# A nanobody against a T9SS type A sorting domain

The target was a T9SS type A sorting domain-containing protein from an Ignavibacteria bacterium, possibly just one domain of it.

Target sequence: MRYDLPQDNFVTIRVYDILGKEVVTLVNENKEAGRYLVSFNAANFSSGIYFYTIQAGEYEHTRRMTMLK

Its site included strand residues Tyr16, Phe51, Thr53, Gln55, Glu60 and Thr62, with Ile18, Leu19, Gly20 and Glu58 in loops. The binder was a nanobody, numbered here sequentially rather than by an antibody scheme.

Starting binder: EVQLVESGGGLVQPGGSLRLSCAASGFTISDKNIAWFRQAPGKEREGVSGIIVIIRRPYYADSVKGRFTISSDNAKNTVYLQMNSLRPEDTAVYYCARKRRTFDRSLSVEAVRYWGKGTLVTVSS

A model of the two together, with the target as the first chain:
Amino acid sequence: MRYDLPQDNFVTIRVYDILGKEVVTLVNENKEAGRYLVSFNAANFSSGIYFYTIQAGEYEHTRRMTMLK
Amino acid sequence: EVQLVESGGGLVQPGGSLRLSCAASGFTISDKNIAWFRQAPGKEREGVSGIIVIIRRPYYADSVKGRFTISSDNAKNTVYLQMNSLRPEDTAVYYCARKRRTFDRSLSVEAVRYWGKGTLVTVSS
Repeated sequence: MRYDLPQDNFVTIRVYDILGKEVVTLVNENKEAGRYLVSFNAANFSSGIYFYTIQAGEYEHTRRMTMLK
Repeated sequence: EVQLVESGGGLVQPGGSLRLSCAASGFTISDKNIAWFRQAPGKEREGVSGIIVIIRRPYYADSVKGRFTISSDNAKNTVYLQMNSLRPEDTAVYYCARKRRTFDRSLSVEAVRYWGKGTLVTVSS
């Protein structure tokens, strides 16, 4: 999973299932501006549809992702 | 420009029904968290209902569960609040709101990023 951070900010990335339940937090820290890759380890999660959010300051972005084995 | 425009308010007798609409412009609702709040005279604004649109998951304040139903129509970029079995204590100005976080089921005013201007609902004999 790739994201661009245009300026230094506190970044939170969370993953949710189709019921809206948070299943993991991937990032929850201050980060400098830049481009990042974040790994999501699928070993402990079922196949199916998940959603991730990227929050930085007032900005939040949500994307669907499909988990395959 | 983000705008939320409520409609459908009016005067209704106890036990009656109304359907409120919230037409959104300046953004698409499909991946947003849209909620209804209300404010009775002399009281603090309180959360009523919301919907996590991307998963179509509604949530409700305990005081309205079973009586109110929230829904969305992505094609019309609109959220609806069906209010049944109305009581005099439901009298308030009802505000549509876009929440800051997609997956937040809280009904606090601090969770709101954008407010509509409100529509008046009066439940009286």

All structures and binding outcomes below were computed, and none was measured. Each step introduced substitutions into the working design, the best binder up to that point, and was judged against it.

## CDR3 and the target's strands

The first step was p.Arg101Phe/p.Phe103Ile. In the binder's CDR3, Arg101 had hydrogen-bonded to target Gln55, while Phe103 lay against target Tyr16, Gly20, Phe51, Thr53 and Thr62. With both applied, predicted binding was greatly reduced. No reliable complex emerged, and either the lost hydrogen bond or the lost ring at 103 could have been responsible.

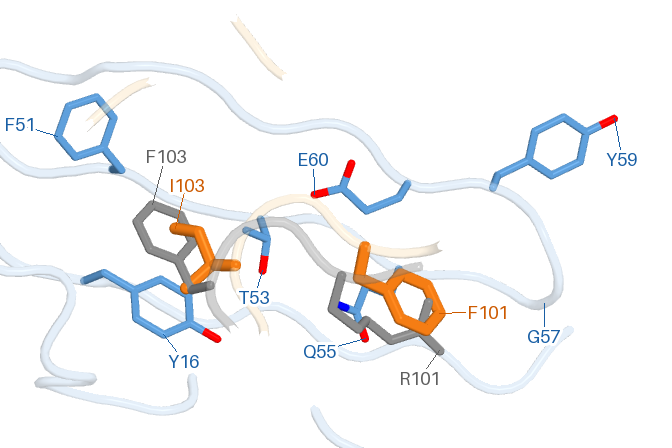
Binder p.Arg101Phe/p.Phe103Ile near target Tyr16, Phe51 and Gln55, with old side chains gray, new ones orange and target residues blue. In every panel, a dashed line is a polar contact in that particular model; a bond that most other predictions lack is treated as absent in the text.

Next, p.Arg101Asn alone replaced the arginine that reached target Gln55. Incorporating it reduced predicted affinity. Asn101 only grazed target Tyr16, Gln55 and Glu60, and although CDR1 gained hydrogen bonds, binder Arg100 lost its salt bridge to target Glu58. Asparagine was probably too short to stand in for arginine.

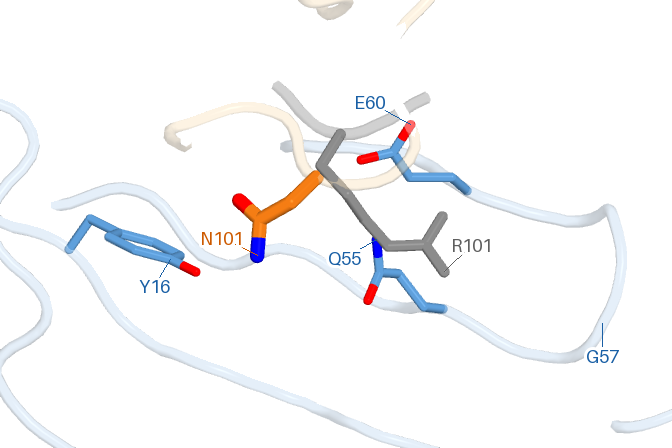
Binder p.Arg101Asn beside target Tyr16, Gln55 and Glu60.

The substitution p.Thr102Asp altered a residue that had hydrogen-bonded to target Glu60 and Thr62. For this change, the model expected binding to rise, and the variant became the working design. Asp102 kept the backbone bond to Glu60 and the bond to Thr62, despite placing its negative charge near Glu60. Binder Arg101 gained a salt bridge to Glu60, while nearing target Arg14, and binder Lys32 bonded to the Glu60 backbone. This wider polar network may have outweighed the repulsion.

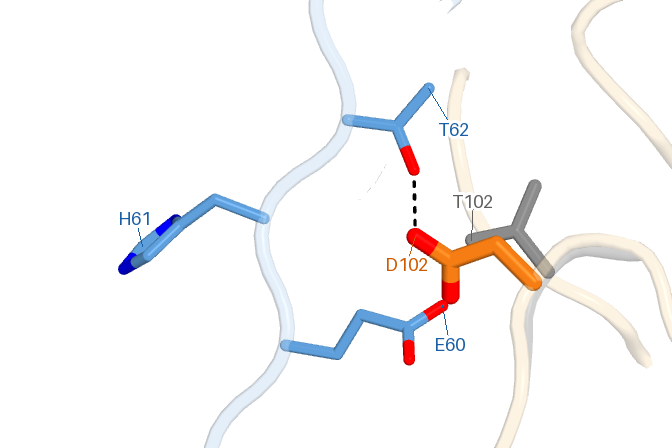
Binder p.Thr102Asp beside target Glu60, His61 and Thr62.

## The loop around target Leu19 and the neighboring strands

In p.Arg57Ile/p.Asp102Leu/p.Arg113Ile, the outgoing residues were CDR2 Arg57, hydrogen-bonded to the target's Leu19 backbone, Asp102, bonded to target Glu60 and Thr62, and CDR3 Arg113, salt-bridged to target Glu58. When these were introduced, the predicted verdict was severe impairment. Ile57 rested on Leu19, but Leu102 lost the bond to Thr62 and Ile113 scarcely reached Glu58. The polar losses probably outweighed the new packing.

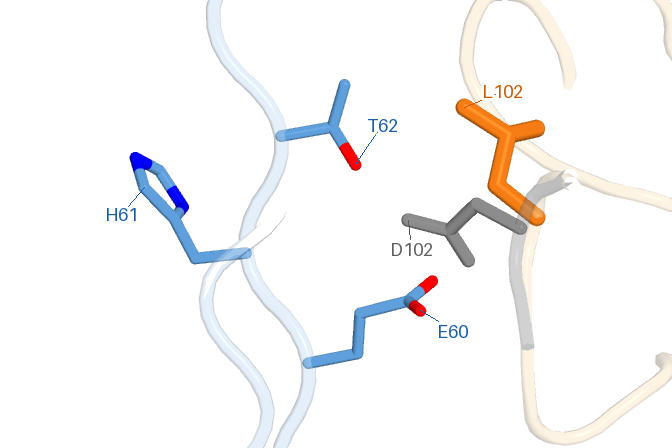
Binder p.Asp102Leu beside target Glu60, His61 and Thr62.

The step p.Ile55Pro changed a CDR2 residue nestled against target Ile18 and Phe51. All told, the variant bound far more weakly in the model, with no dependable placement. Proline may have shortened the hydrophobic reach or distorted the loop.

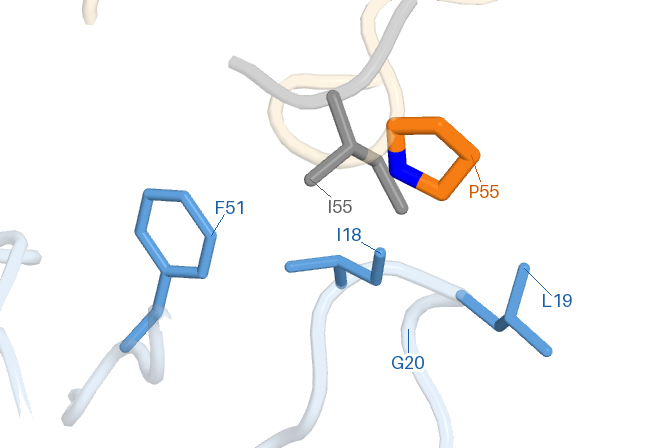
Binder p.Ile55Pro near target Ile18, Leu19 and Phe51.

Then p.Arg57Asp/p.Arg101His/p.Asp102Pro replaced the binder's hydrogen-bond partners for target Leu19, Gln55, Glu60 and Thr62. This variant was expected to bind less tightly than the working design. Asp57 and His101 made no lasting contact, and Pro102 leaned on target Thr53. New CDR1 contacts apparently did not repay the lost bonds.

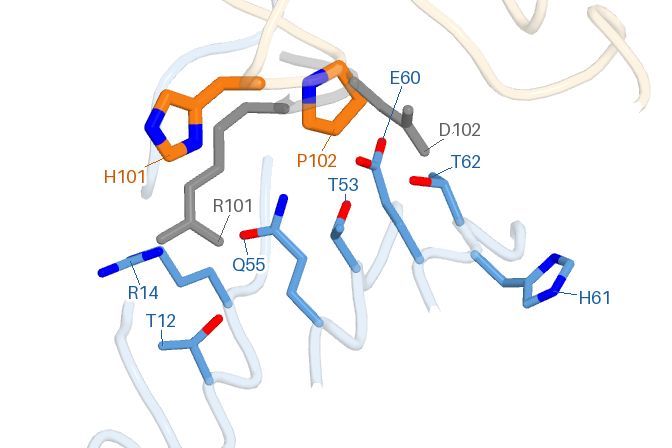
Binder p.Arg101His/p.Asp102Pro near target Thr53, Gln55, Glu60 and Thr62.

## The surface around target Phe51 and Thr62

The substitution p.Phe103Leu exchanged the ring lying on target Tyr16, Gly20, Phe51 and Thr53. With it applied, predicted binding was sharply reduced, and the binder had no well-defined position. Since leucine is also hydrophobic, this surface probably needed the breadth and flatness of the ring.

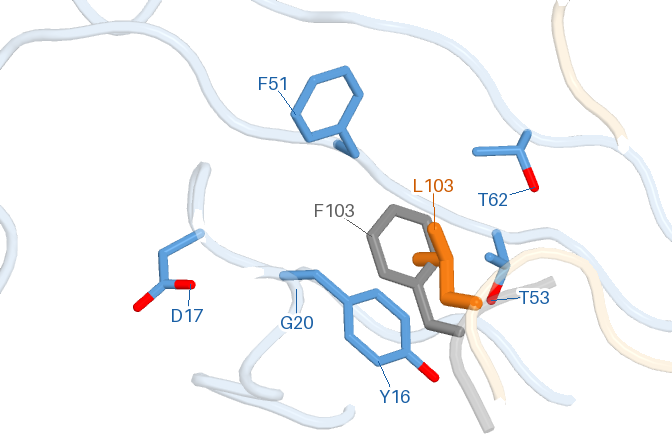
Binder p.Phe103Leu near target Tyr16, Gly20, Phe51 and Thr53.

Next door, p.Asp102Tyr replaced the aspartate bonded to target Glu60 and Thr62. Incorporating it greatly reduced predicted affinity and left no credible complex. A bulky ring may not have fitted so close to the target's strand.

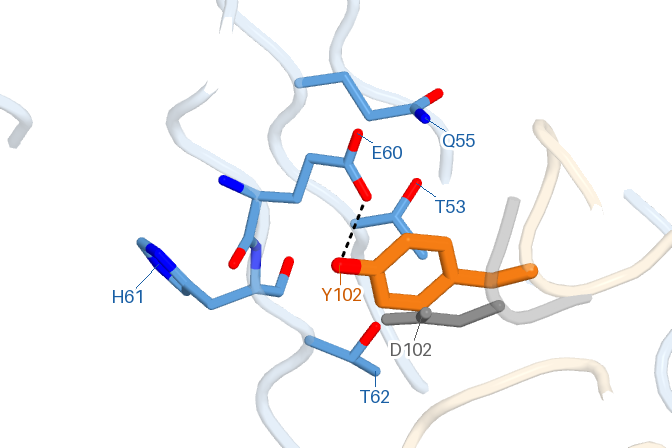
Binder p.Asp102Tyr beside target Thr53, Glu60 and Thr62.

## The rim of the interface

The step p.Arg57Ile/p.Arg105Phe changed two arginines near target Leu19: Arg57 had bonded to its backbone, and CDR3 Arg105 had merely brushed it. For this pair, the model expected binding to rise, and both were carried forward. Ile57 packed against Leu19 and Phe105 against target Gly20, although binder Arg101 let go of target Gln55. Nonpolar side chains plausibly suited this loop, where glycine leaves the backbone open to a ring, but neither substitution was tested alone. The earlier setback involving Ile57 therefore probably came from its companions.

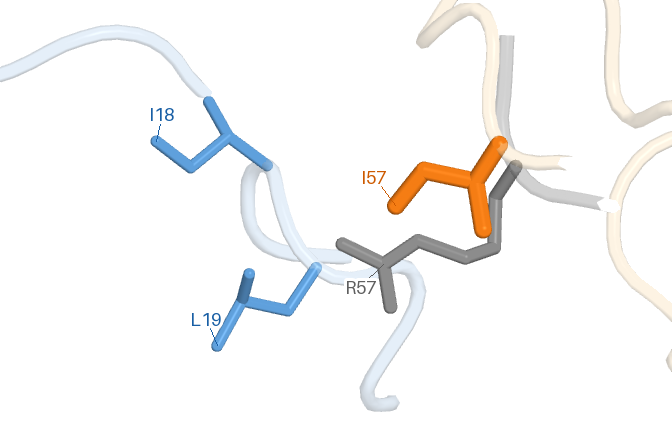
Binder p.Arg57Ile beside target Ile18 and Leu19.

In p.Ile55Phe/p.Arg101Lys/p.Arg113Gly, the old residues were Ile55, on target Ile18 and Phe51, Arg101, now hydrogen-bonded to target Tyr16, and Arg113, paired with target Glu58. When all were introduced, the computed verdict was severe impairment. No convincing arrangement remained, so crowding at 55 could not be separated from the loss of the arginines.

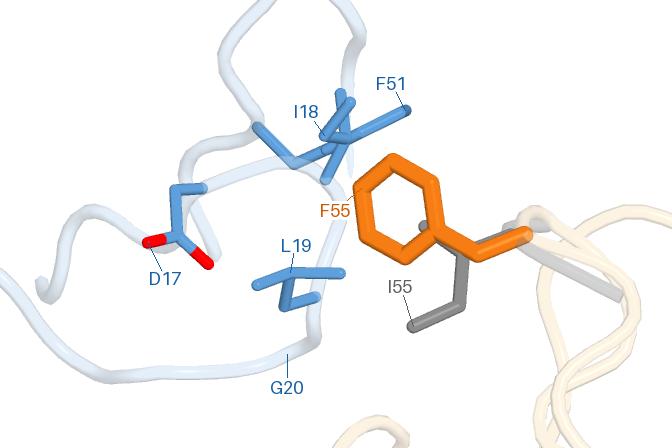
Binder p.Ile55Phe near target Ile18 and Phe51, with the variant laid onto the earlier design's pose.

The step p.Asp31Gly/p.Arg101Gly/p.Arg113His altered CDR1 Asp31, which skimmed target Thr62, and the arginines engaging target Tyr16 and Glu58. All told, the variant was predicted to bind much more weakly and could not be placed reliably. Losing both long polar side chains was a plausible cause, perhaps worsened by the flexibility of glycine.

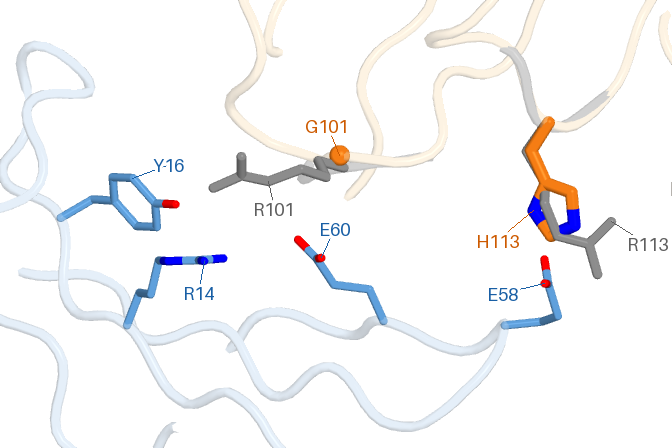
Binder p.Arg101Gly/p.Arg113His near target Tyr16, Glu58 and Glu60, superposed on the earlier design's pose.

In p.Ser30Asp/p.Asp31Thr/p.Ser108Asp, neither Ser30 in CDR1 nor Ser108 in CDR3 had touched the target consistently, and Asp31 had only skimmed target Thr62. The variant was expected to bind more tightly than the working design, and took its place. The new aspartates stayed clear of the target and Thr31 still just brushed Thr62, so the contacts did not explain the gain.

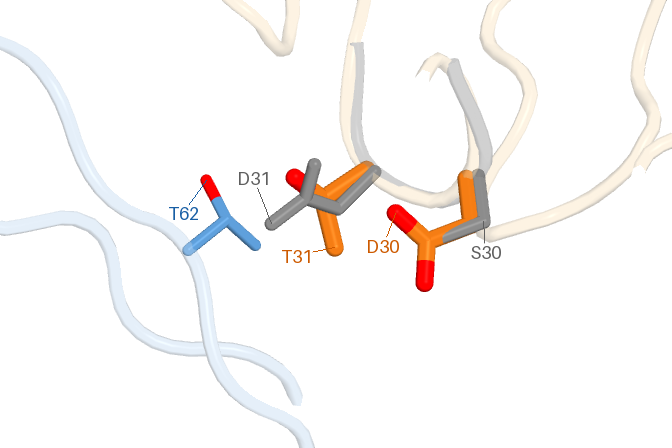
Binder p.Ser30Asp/p.Asp31Thr with target Thr62.

## CDR3 across the center of the site

The substitution p.Arg101Lys changed the residue that bonded to target Tyr16 while lying near target Arg14. With it applied, predicted binding was reduced. Lys101 remained near the like charge of Arg14 but made no bond to Tyr16, suggesting that arginine's guanidinium group offered more than charge alone.

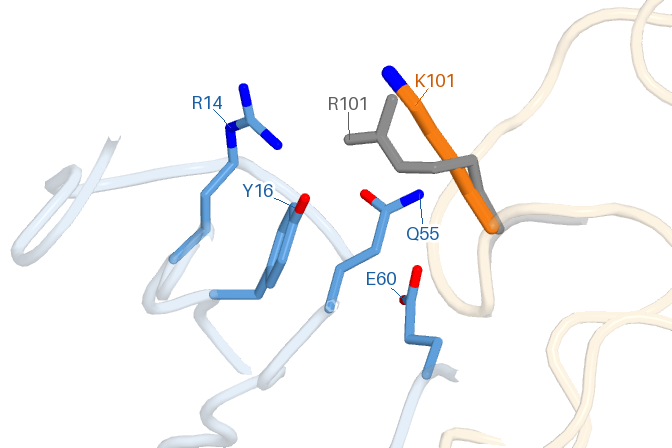
Binder p.Arg101Lys near target Arg14 and Tyr16.

With p.Asp102Phe, a ring replaced the aspartate that bonded to and lay against target Glu60 and Thr62. Incorporating it cut predicted affinity sharply, and no trustworthy complex formed. As with tyrosine, the side chain was probably too large for this position.

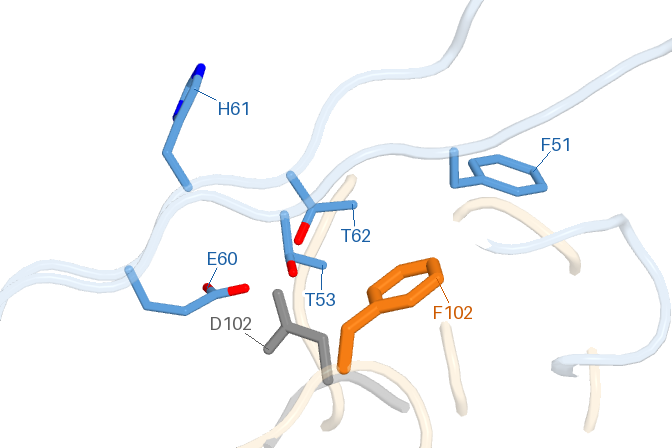
Binder p.Asp102Phe near target Thr53, Glu60 and Thr62.

The step p.Arg101Val again replaced the binder's partner for target Tyr16. For valine, the model expected binding to fall steeply, and it found no settled pose. A short, branched side chain with no hydrogen-bonding group presumably could not do arginine's job.

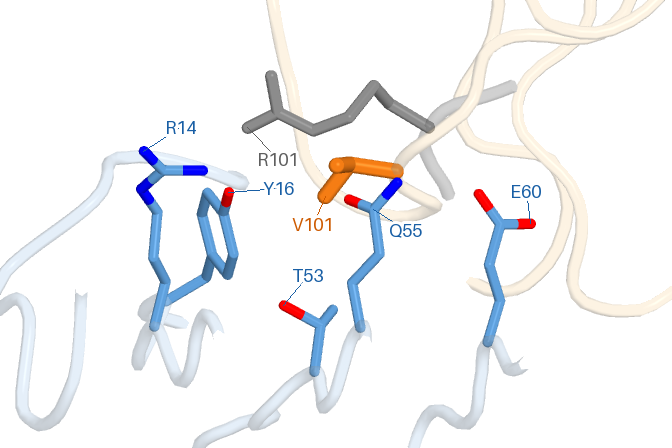
Binder p.Arg101Val near target Arg14, Tyr16 and Gln55.

In p.Phe103His/p.Phe105Leu/p.Arg113Gly, the binder exchanged Phe103, on target Tyr16, Gly20, Phe51 and Thr53, Phe105, also on Gly20, and Arg113, which held target Glu58 by side chain and backbone. When these were introduced, the predicted verdict was severe impairment, with the binder's position unresolved. Histidine's smaller, more polar ring may have suited the surface poorly, though the other changes could have mattered as much.

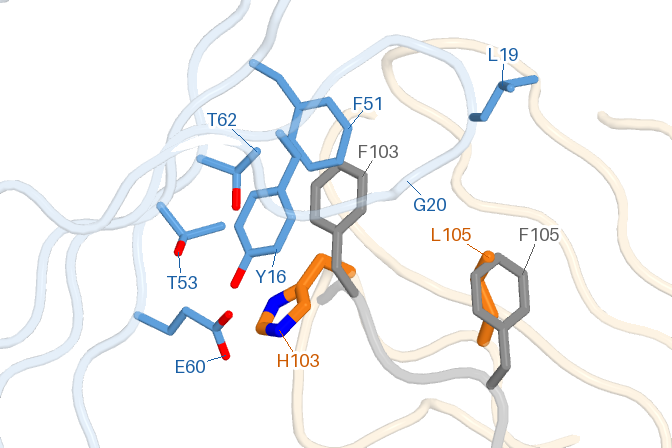
Binder p.Phe103His/p.Phe105Leu near target Tyr16, Gly20 and Phe51.

## Contacts spanning the binder's loops

The step p.Thr31Asp/p.Arg101His/p.Arg113Gln restored the original residue at 31, where threonine had brushed target Thr62, and replaced the arginines bonded to target Tyr16 and Glu58. All told, the variant bound far more weakly in the model and lacked a reliable pose. Asp31 had been tolerated earlier, which pointed toward the missing arginines.

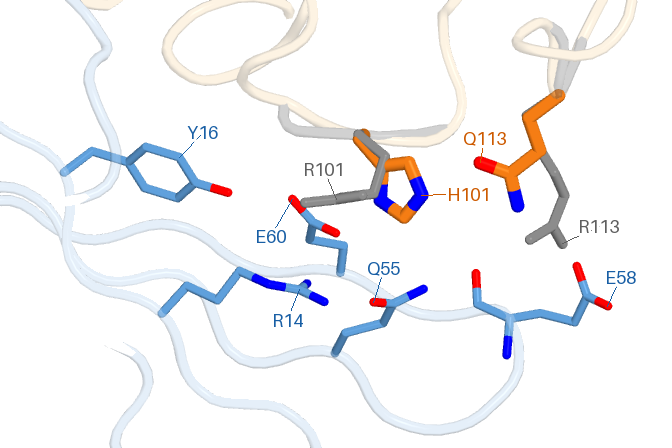
Binder p.Arg101His/p.Arg113Gln near target Tyr16 and Glu58, overlaid on the earlier design's pose.

In p.Ile54Val/p.Ile57Phe/p.Arg100Glu, CDR2 Ile54 had rested on target Phe51 and Ile57 on target Leu19, while CDR3 Arg100 had lightly touched target Glu58 and Glu60. The variant was expected to bind much less tightly than the working design. Val54 still met Phe51, but Phe57 hardly reached Leu19, and Glu100 grazed target Gln55 and Glu60. Poorer packing and a charge reversal beside an acidic patch may both have contributed.

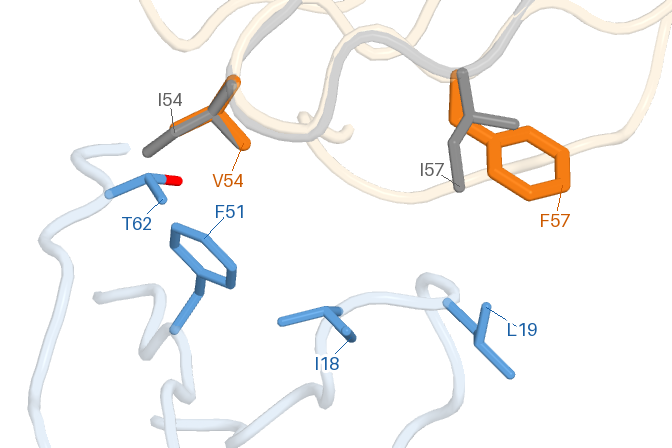
Binder p.Ile54Val/p.Ile57Phe near target Leu19 and Phe51.

The step p.Lys32Glu/p.Asp102Gln changed CDR1 Lys32, bonded to the target's Glu60 backbone, and Asp102, bonded to target Glu60 and Thr62. With both applied, predicted binding was greatly reduced, and no firm pose was obtained. Glu32 may have repelled Glu60, and glutamine may have been too long to reproduce aspartate's bonding.

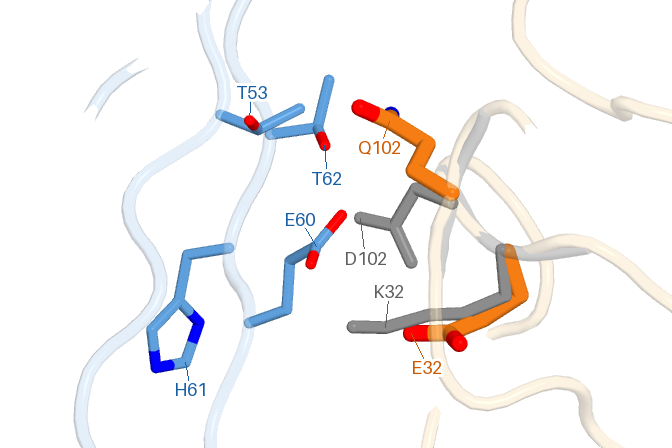
Binder p.Lys32Glu/p.Asp102Gln near target Glu60 and Thr62, laid onto the earlier design's pose.

## What the target wants from a binder

The best design carried p.Ser30Asp/p.Asp31Thr/p.Arg57Ile/p.Thr102Asp/p.Arg105Phe/p.Ser108Asp. Its interface was modelled with confidence, and its predicted binding was far better than that of the starting nanobody.

Final binder: EVQLVESGGGLVQPGGSLRLSCAASGFTIDTKNIAWFRQAPGKEREGVSGIIVIIRIPYYADSVKGRFTISSDNAKNTVYLQMNSLRPEDTAVYYCARKRRDFDFSLDVEAVRYWGKGTLVTVSS

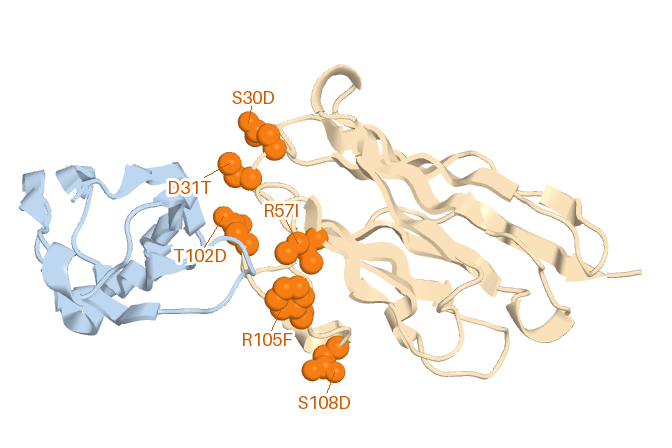
The whole final complex, with the target pale blue, the binder pale orange and side chains that differ from the start as orange spheres.

The predictions favored a CDR3 core of three binder residues: Arg101 for its reach and hydrogen bonding to target Tyr16, a short polar Asp102 against target Glu60 and Thr62, and the ring of Phe103 across target Tyr16, Gly20, Phe51 and Thr53.

Around that core, they favored nonpolar cover from binder Ile54, Ile55, Ile57 and Phe105 over target Phe51 and the Ile18 to Gly20 loop. Positive binder residues suited the acidic side, with Lys32 at the target's Glu60 backbone and Arg113 at target Glu58, although neither was varied alone.

The predictions argued against replacing binder Arg101, even with lysine, and against aromatic rings at 102, leucine at 103 or proline at 55. Combinations that put acidic residues at 32 or 100, near the target's glutamates, were also disfavored.